# Side-chain swaps in a minibinder against a winged helix protein

The target was a winged helix DNA-binding domain-containing protein from Actinomycetes.

Target sequence: MSDLDPIIHPLNRFKICATLNAFGATQGGEVNREMKFAMLRDRTELSDATLSKQLGALEQAGYVTRFREYGTSRAKDSVWVALTEQGKIAFDGHLAALKALAEG

Starting binder: SEEEEGERLYRYVLRELARAFGPRSARRLAEHYLRYLREEGEEERLYELAAQYLYIVLAMFGFAPRESFSEAARRARRR

Predicted complex (target, then binder):
């Protein structure tokens, strides 16, 4: 049986990866897409603090990347999030492991 | 109570999962998440959290439940 990914398996990180995947926020494909932090937060229903902390863990594992868009008139910058190519591969592997577990 | 609400939500999502995957596969996934959550010390929110996991699994494999997770959660709270 394939192994579940311990970085993705915790609920909040699973939610984040699943949301990014469903939105198509991935890199390394034909078209690179990113998802705004605010939209990711709203769709995962996580707090700003929780989302930021969980994204940090995913980024440290190499599964997501964050891009900060700087503006001349804004103190707060827009943050954009995507699964890296490595993160997409890891998430697909995690889903395959879940399917294998269900099929027994 | 919140525990009762979580159990109602869990039963709903489990039924949807069984419709999508068949009852045996749905049970295997549910038992896996319940065991994992117990090992992580989440006994107080066990069924609510398991329901969240199972709902994500439904969505990831392309199954659309009859109502959204938020709608099901709100219904469970009103009962």
């Amino acid at each position: 049986m394939s192994d579940l990914d311990p970085i993705i398996h915790p609920l909040n990180r699973f939610k984040i990866c699943a949301t990014l995947n469903a939105f198509g926020a991935t890199q390394g494909g034909e078209v690179n897409r990113e998802m705004k932090f605010a939209m990711l937060r709203d769709r995962t229903e996580l707090s700003d603090a929780t989302l930021s902390k969980q994204l940090g863990a995913l980024e440290q594992a190499g599964y997501v990347t964050r891009f900060r868009e700087y503006g001349t008139s804004r103190a707060k910058d827009s943050v954009w999030v995507a699964l890296t190519e490595q993160g997409k591969i890891a998430f697909d592997g995690h889903l395959a492991a879940l399917k294998a577990l269900a099929e027994g | 109570s919140e525990e009762e609400e979580g159990e109602r939500l869990y039963r709903y999502v489990l039924r949807e999962l069984a419709r999508a995957f068949g009852p045996r596969s749905a049970r295997r996934l549910a038992e896996h998440y319940l065991r994992y959550l117990r090992e992580e010390g989440e006994e107080e929110r066990l069924y609510e959290l398991a329901a969240q996991y199972l709902y994500i699994v439904l969505a990831m494999f392309g199954f659309a439940p009859r109502e959204s997770f938020s709608e099901a959660a709100r219904r469970a709270r009103r009962r």

All structures and binding effects here were predicted by computation, not measured.

## Leu29Val

Leu29Val, in the binder's second helix, ranked about the same as the starting design, which remained the baseline. Both side chains rested against target Ala102, so the shorter valine apparently sufficed for that contact.

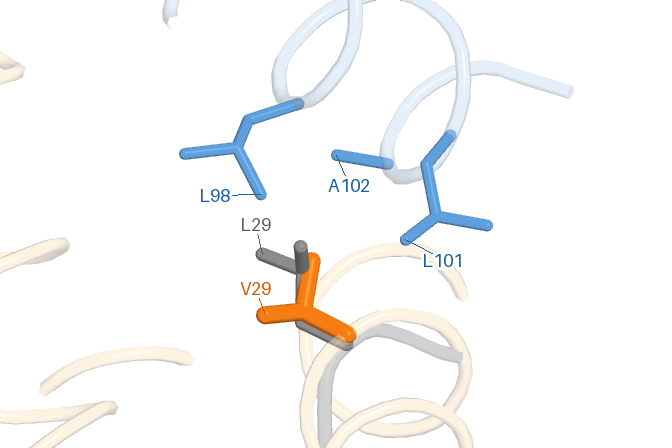
Leu29Val, with the old side chain in gray, the new one in orange and target Leu98, Leu101 and Ala102 in blue. The close-ups each come from a single predicted structure, whose polar contacts are dashed; the text goes by what most predictions agree on, which may be fewer bonds.

## Ser25Val and Tyr53Ala

Together, Ser25Val and Tyr53Ala had a positive predicted effect and became the baseline. In helix 2, valine lost serine's hydrogen bond to the backbone of target Ala102 but stayed against that residue. In helix 3, alanine gave up tyrosine's hydrogen bonds to the target backbone at His9 and Leu11, and only grazed Leu11 and Phe14.

Meanwhile, binder Leu49 met target Leu11, and binder Arg28 gained a hydrogen bond to the backbone of target Leu101. Removing the ring may have let the helices settle differently, though neither swap was tested alone.

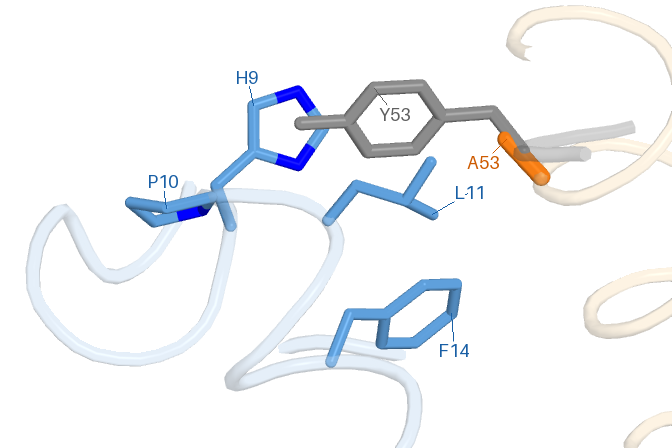
Tyr53Ala beside target His9, Pro10, Leu11 and Phe14.

## Leu34Ala and Val57Arg

The variant with Leu34Ala and Val57Arg ranked far worse, and the model could not place it reliably on the target. Binder Val57, in helix 3, had touched target Phe14, a nonpolar neighbor probably ill suited to a long, charged arginine. Binder Leu34 had no lasting target contact, but trimming it might have disturbed the fold.

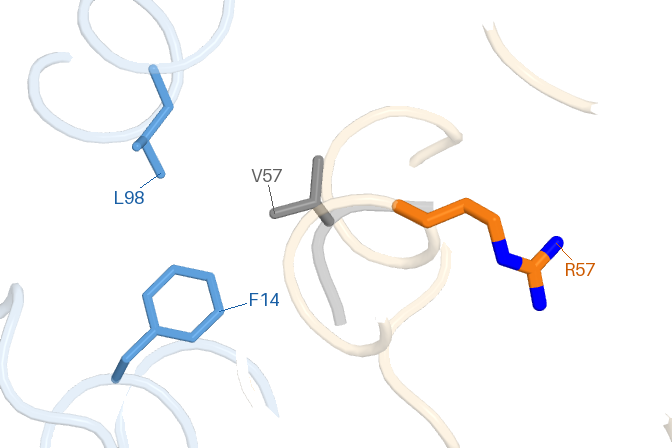
Val57Arg near target Phe14 and Leu98.

## Tyr36Val

By the model, Tyr36Val made the design far less likely to bind. The helix 2 tyrosine had covered target His9 and Pro10, whereas valine reached only His9. A broad aromatic face plausibly fitted the rings of this target loop better.

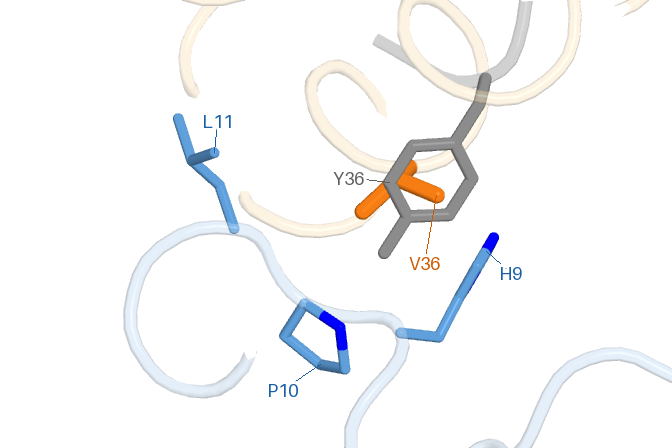
Tyr36Val with target His9, Pro10 and Leu11.

## Val25Ala

Val25Ala ranked better and joined the baseline. Alanine kept the contact with target Ala102, while binder Arg28 reached target Gly104 and lost its hydrogen bond to target Leu101. Alanine favors helices more than valine does, and an unbranched side chain may have fitted more easily here.

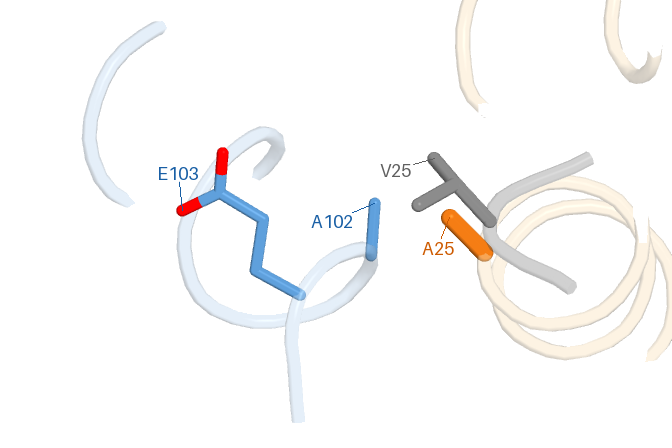
Val25Ala beside target Ala102 and Glu103.

## Ala53Lys

The predicted effect of Ala53Lys was strongly negative, with no dependable bound arrangement. Alanine had only brushed target Leu11 and Phe14. Any space beside those nonpolar residues was probably a poor home for lysine's charge.

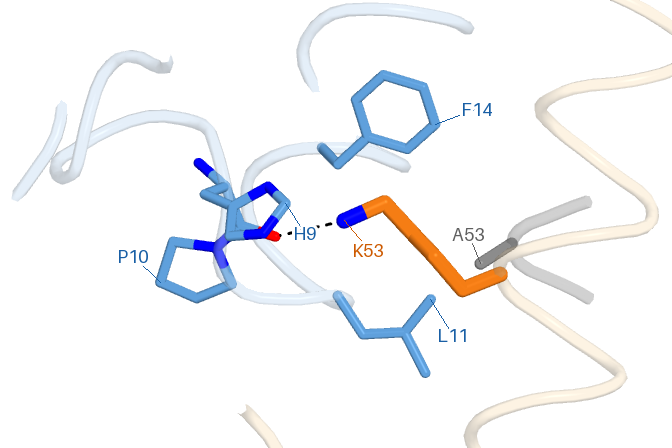
Ala53Lys near target His9, Pro10, Leu11 and Phe14.

## Ala25Leu

Ala25Leu was expected to give a weaker binder. Leucine still touched target Ala102, but farther along the helix, binder Tyr36 lost target Pro10. The branched bulk may have nudged the helix out of position.

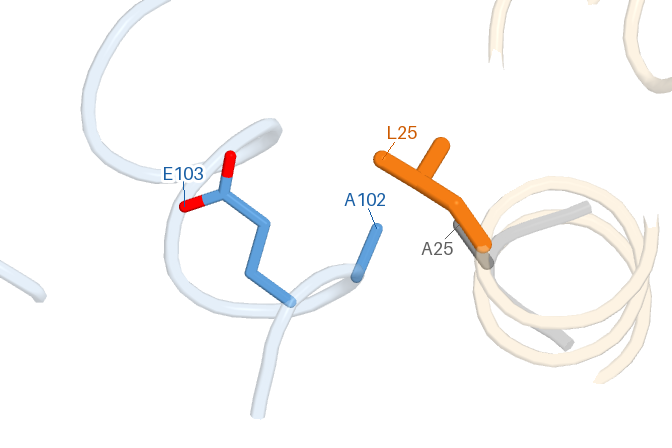
Ala25Leu with target Ala102 and Glu103.

## Arg28Trp and Leu49Ile

Pairing Arg28Trp with Leu49Ile ranked far worse. The helix 2 arginine had hydrogen-bonded to the target backbone at Ala102 and lain against Ala102 and Gly104, while tryptophan merely skimmed target Leu101. In helix 3, isoleucine loosened the contact with target Leu11. Either loss could have contributed.

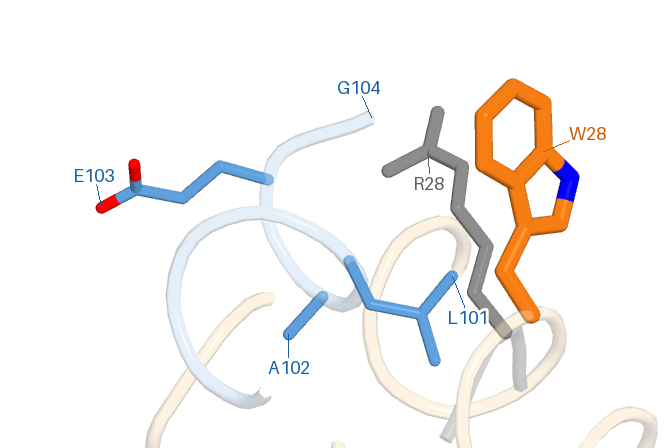
Arg28Trp near target Leu101, Ala102, Glu103 and Gly104.

## Tyr36Glu

Tyr36Glu had a large negative predicted effect. Glutamate formed a hydrogen bond to target His9 but gave up the ring's packing against His9 and Pro10, and binder Arg28 lost its packing against target Ala102. The polar link apparently could not replace the aromatic surface.

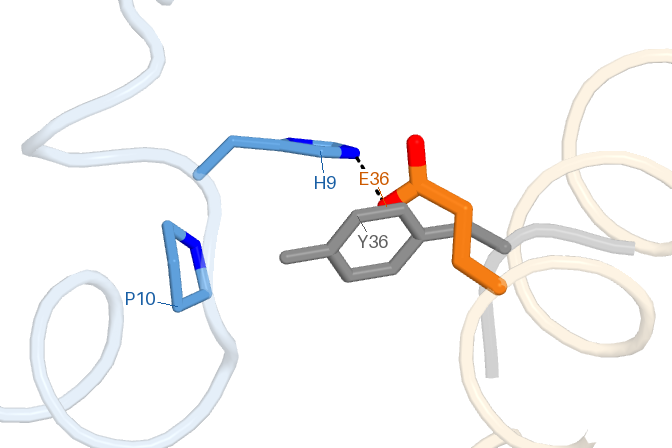
Tyr36Glu beside target His9 and Pro10.

## His32Tyr

With His32Tyr in helix 2, the model judged binding less likely. Tyrosine preserved the hydrogen bond to target His9 and the contact with target Leu101, and added packing against target Leu4 and His9. However, binder Tyr36 slipped off target Pro10, suggesting that the larger ring gained ground at its neighbor's expense.

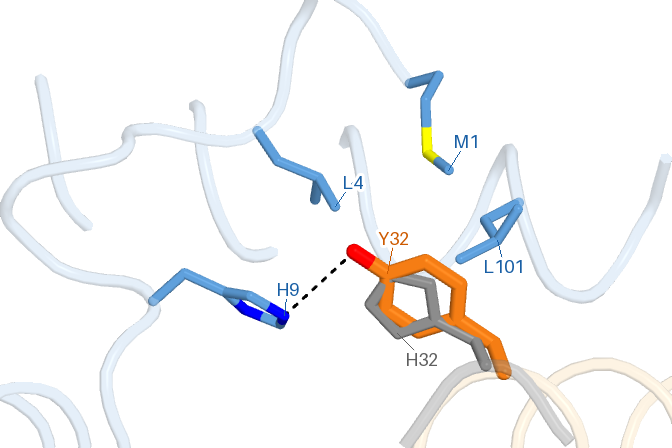
His32Tyr among target Met1, Leu4, His9 and Leu101.

## Leu29Trp

Leu29Trp ranked worse than the baseline. Tryptophan stayed against target Ala102 and added a hydrogen bond to the backbone of target Leu98, but binder Ala25 lost touch with Ala102. The big ring may have propped that end of the helix away.

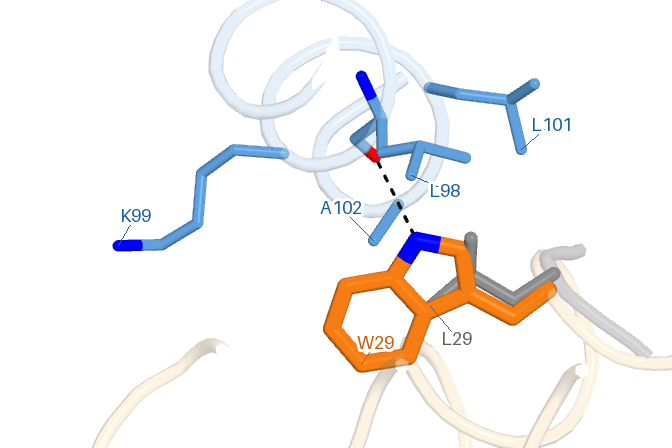
Leu29Trp with target Leu98, Lys99, Leu101 and Ala102.

## Leu29Ile

The Leu29Ile variant was expected to be a weaker binder. Isoleucine met target Ala102 just as leucine had, so the contacts did not explain the drop. Nor did branching near the backbone, since valine had been tolerated in the starting design.

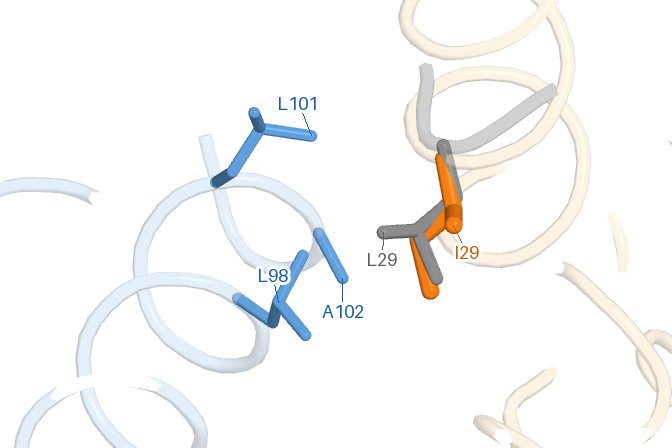
Leu29Ile beside target Leu98, Leu101 and Ala102.

## Ala25Met

Ala25Met left the ranking essentially unchanged and was not kept. Methionine touched target Glu103 as well as Ala102, while binder Arg28 traded its contact with target Gly104 for a hydrogen bond to target Leu101. Size alone therefore seemed not to govern position 25, where a flexible, unbranched chain was accommodated.

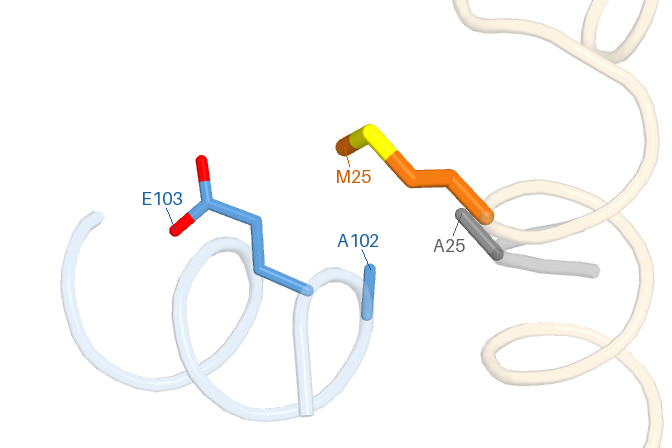
Ala25Met near target Ala102 and Glu103.

## Leu29Tyr and Leu49Val

Combining Leu29Tyr and Leu49Val made binding far less likely, by the model. Tyrosine added packing and a backbone hydrogen bond at target Leu98, but valine scarcely reached target Leu11. Binder Tyr33, Tyr36 and Val57 also lost target Leu98, Pro10 and Phe14, respectively. This scattered damage could not be assigned to either swap alone.

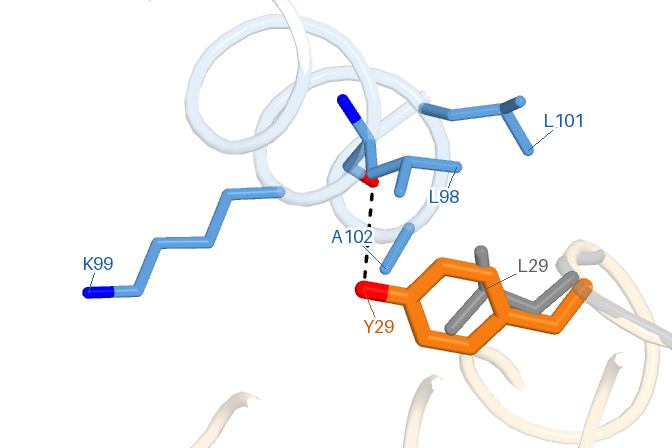
Leu29Tyr with target Leu98, Lys99, Leu101 and Ala102.

## Arg66Leu

Arg66Leu was expected to make a stronger binder and entered the baseline. The arginine, in a binder loop, had held no steady contact, whereas leucine settled onto target Ala18, Thr19 and Ala22. These small helical residues likely offered a good surface for a nonpolar side chain. Nearby, binder Ser68 and the backbone of binder Phe69 engaged target Glu45, and binder Gln52 regained packing against target Lys15.

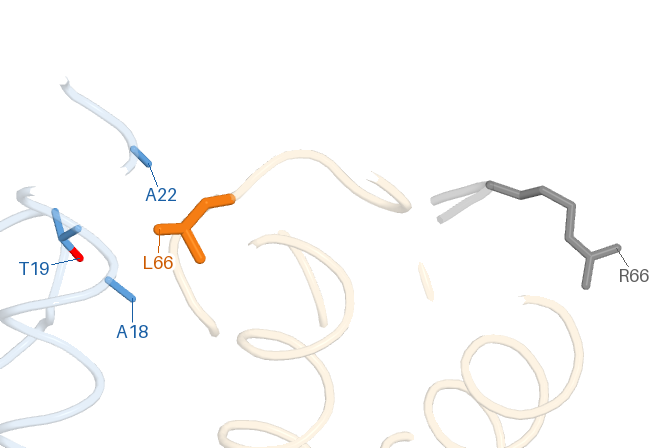
Arg66Leu beside target Ala18, Thr19 and Ala22, with the old binder laid onto the new pose.

## His32Gln and Tyr33Ala

His32Gln with Tyr33Ala, both in helix 2, ranked far worse. Glutamine retained histidine's hydrogen bond to target His9 and its contact with target Leu101, but alanine lost tyrosine's hold on target His9 and Leu98. That hinted at a cost for removing the ring, although the swaps were not separated.

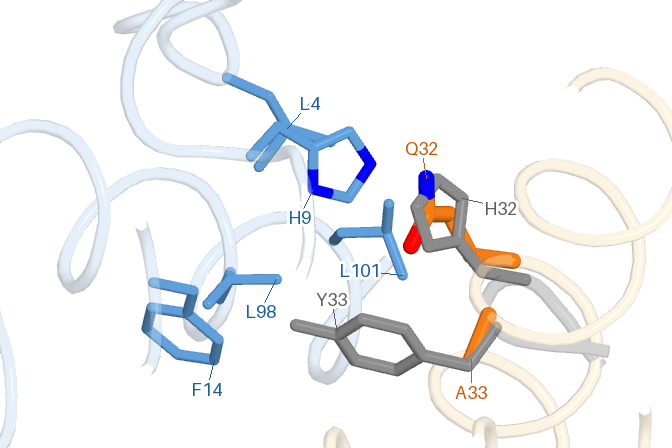
His32Gln and Tyr33Ala among target Leu4, His9, Phe14, Leu98 and Leu101.

## Arg28Ile and Phe69Thr

The predicted effect of Arg28Ile plus Phe69Thr was roughly neutral, so the baseline stood. Isoleucine lost arginine's hydrogen bond but lay against target Leu101 and Ala102. In helix 4, threonine kept the backbone hydrogen bond to target Glu45 and added a side-chain one. Both swaps may have been harmless, or their effects may have canceled.

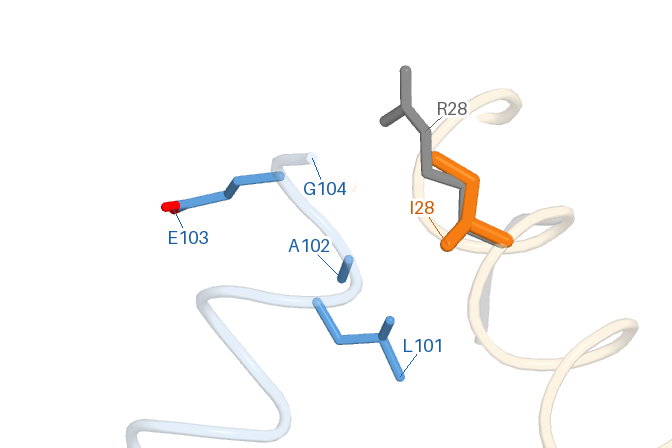
Arg28Ile near target Leu101, Ala102, Glu103 and Gly104.

## Tyr33Phe

Tyr33Phe ranked about level with the baseline and was not carried forward. Phenylalanine maintained the contacts with target His9 and Leu98, suggesting that tyrosine's hydroxyl was dispensable.

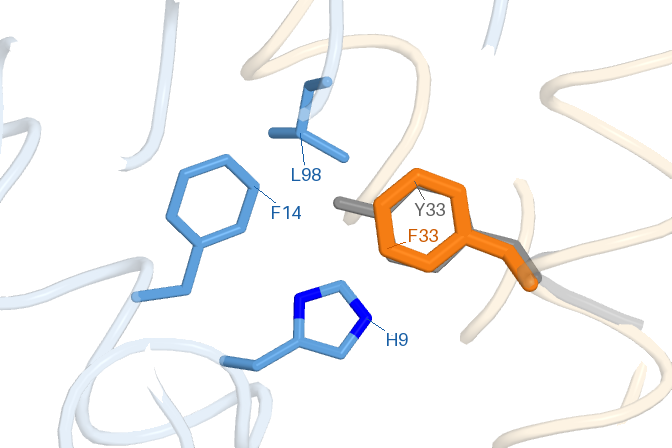
Tyr33Phe with target His9, Phe14 and Leu98.

## Phe69Gly

By the model, the Phe69Gly variant was about as likely to bind as the baseline, which stayed in place. The hydrogen bond to target Glu45 came from the binder's backbone and survived, probably explaining why the ring was not missed.

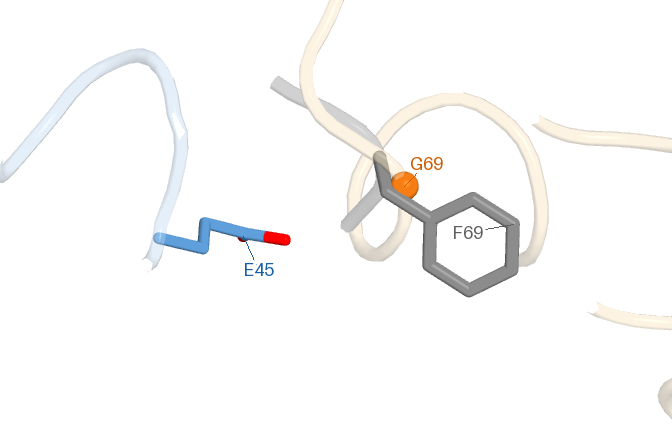
Phe69Gly beside target Glu45.

## The final design: Ser25Ala, Tyr53Ala and Arg66Leu

The best design overall carried Ser25Ala, Tyr53Ala and Arg66Leu. It ranked far better than the start, and its interface was predicted with confidence.

Final binder: SEEEEGERLYRYVLRELARAFGPRAARRLAEHYLRYLREEGEEERLYELAAQALYIVLAMFGFAPLESFSEAARRARRR

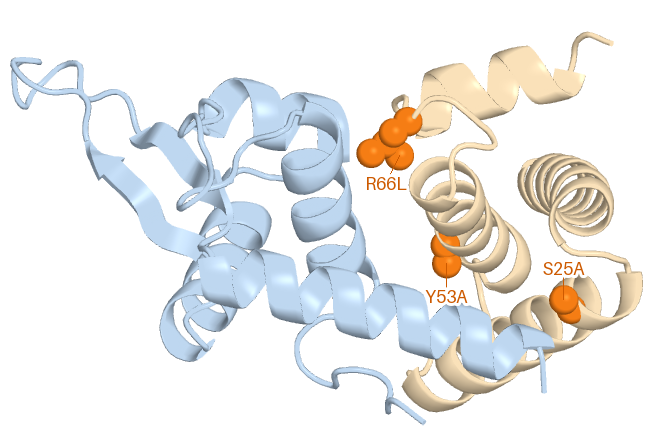
The final complex, with the target in pale blue, the binder in pale orange and side chains that differ from the start as orange spheres.

## What this target wants from a binder

Along binder helix 2, the predictions favored tyrosine at 36, spanning target His9 and Pro10, and an aromatic ring at 33, against target His9 and Leu98. Histidine was preferred to tyrosine at 32. Facing target Ala102, they favored unbranched alanine or methionine at 25 and leucine or valine at 29. Arginine suited 28, though isoleucine was tolerated in a paired swap.

In helix 3, the favored design had a small alanine at 53, leucine at 49 against target Leu11, and valine at 57 against target Phe14. Binder Ile56, Met60 and Phe61 completed the nonpolar face, while binder Gln52 and Ser70 hydrogen-bonded to target Lys15 and Glu45, respectively, although none of these was varied. In the loop, the predictions favored nonpolar leucine at 66, whereas the side chain at 69 mattered little.

The predictions argued against charge at 53 and probably 57, losing the ring at 36, valine or leucine at 25, and isoleucine or bulky aromatics at 29. An added hydrogen bond was no guarantee of a better ranking, especially when existing packing was lost.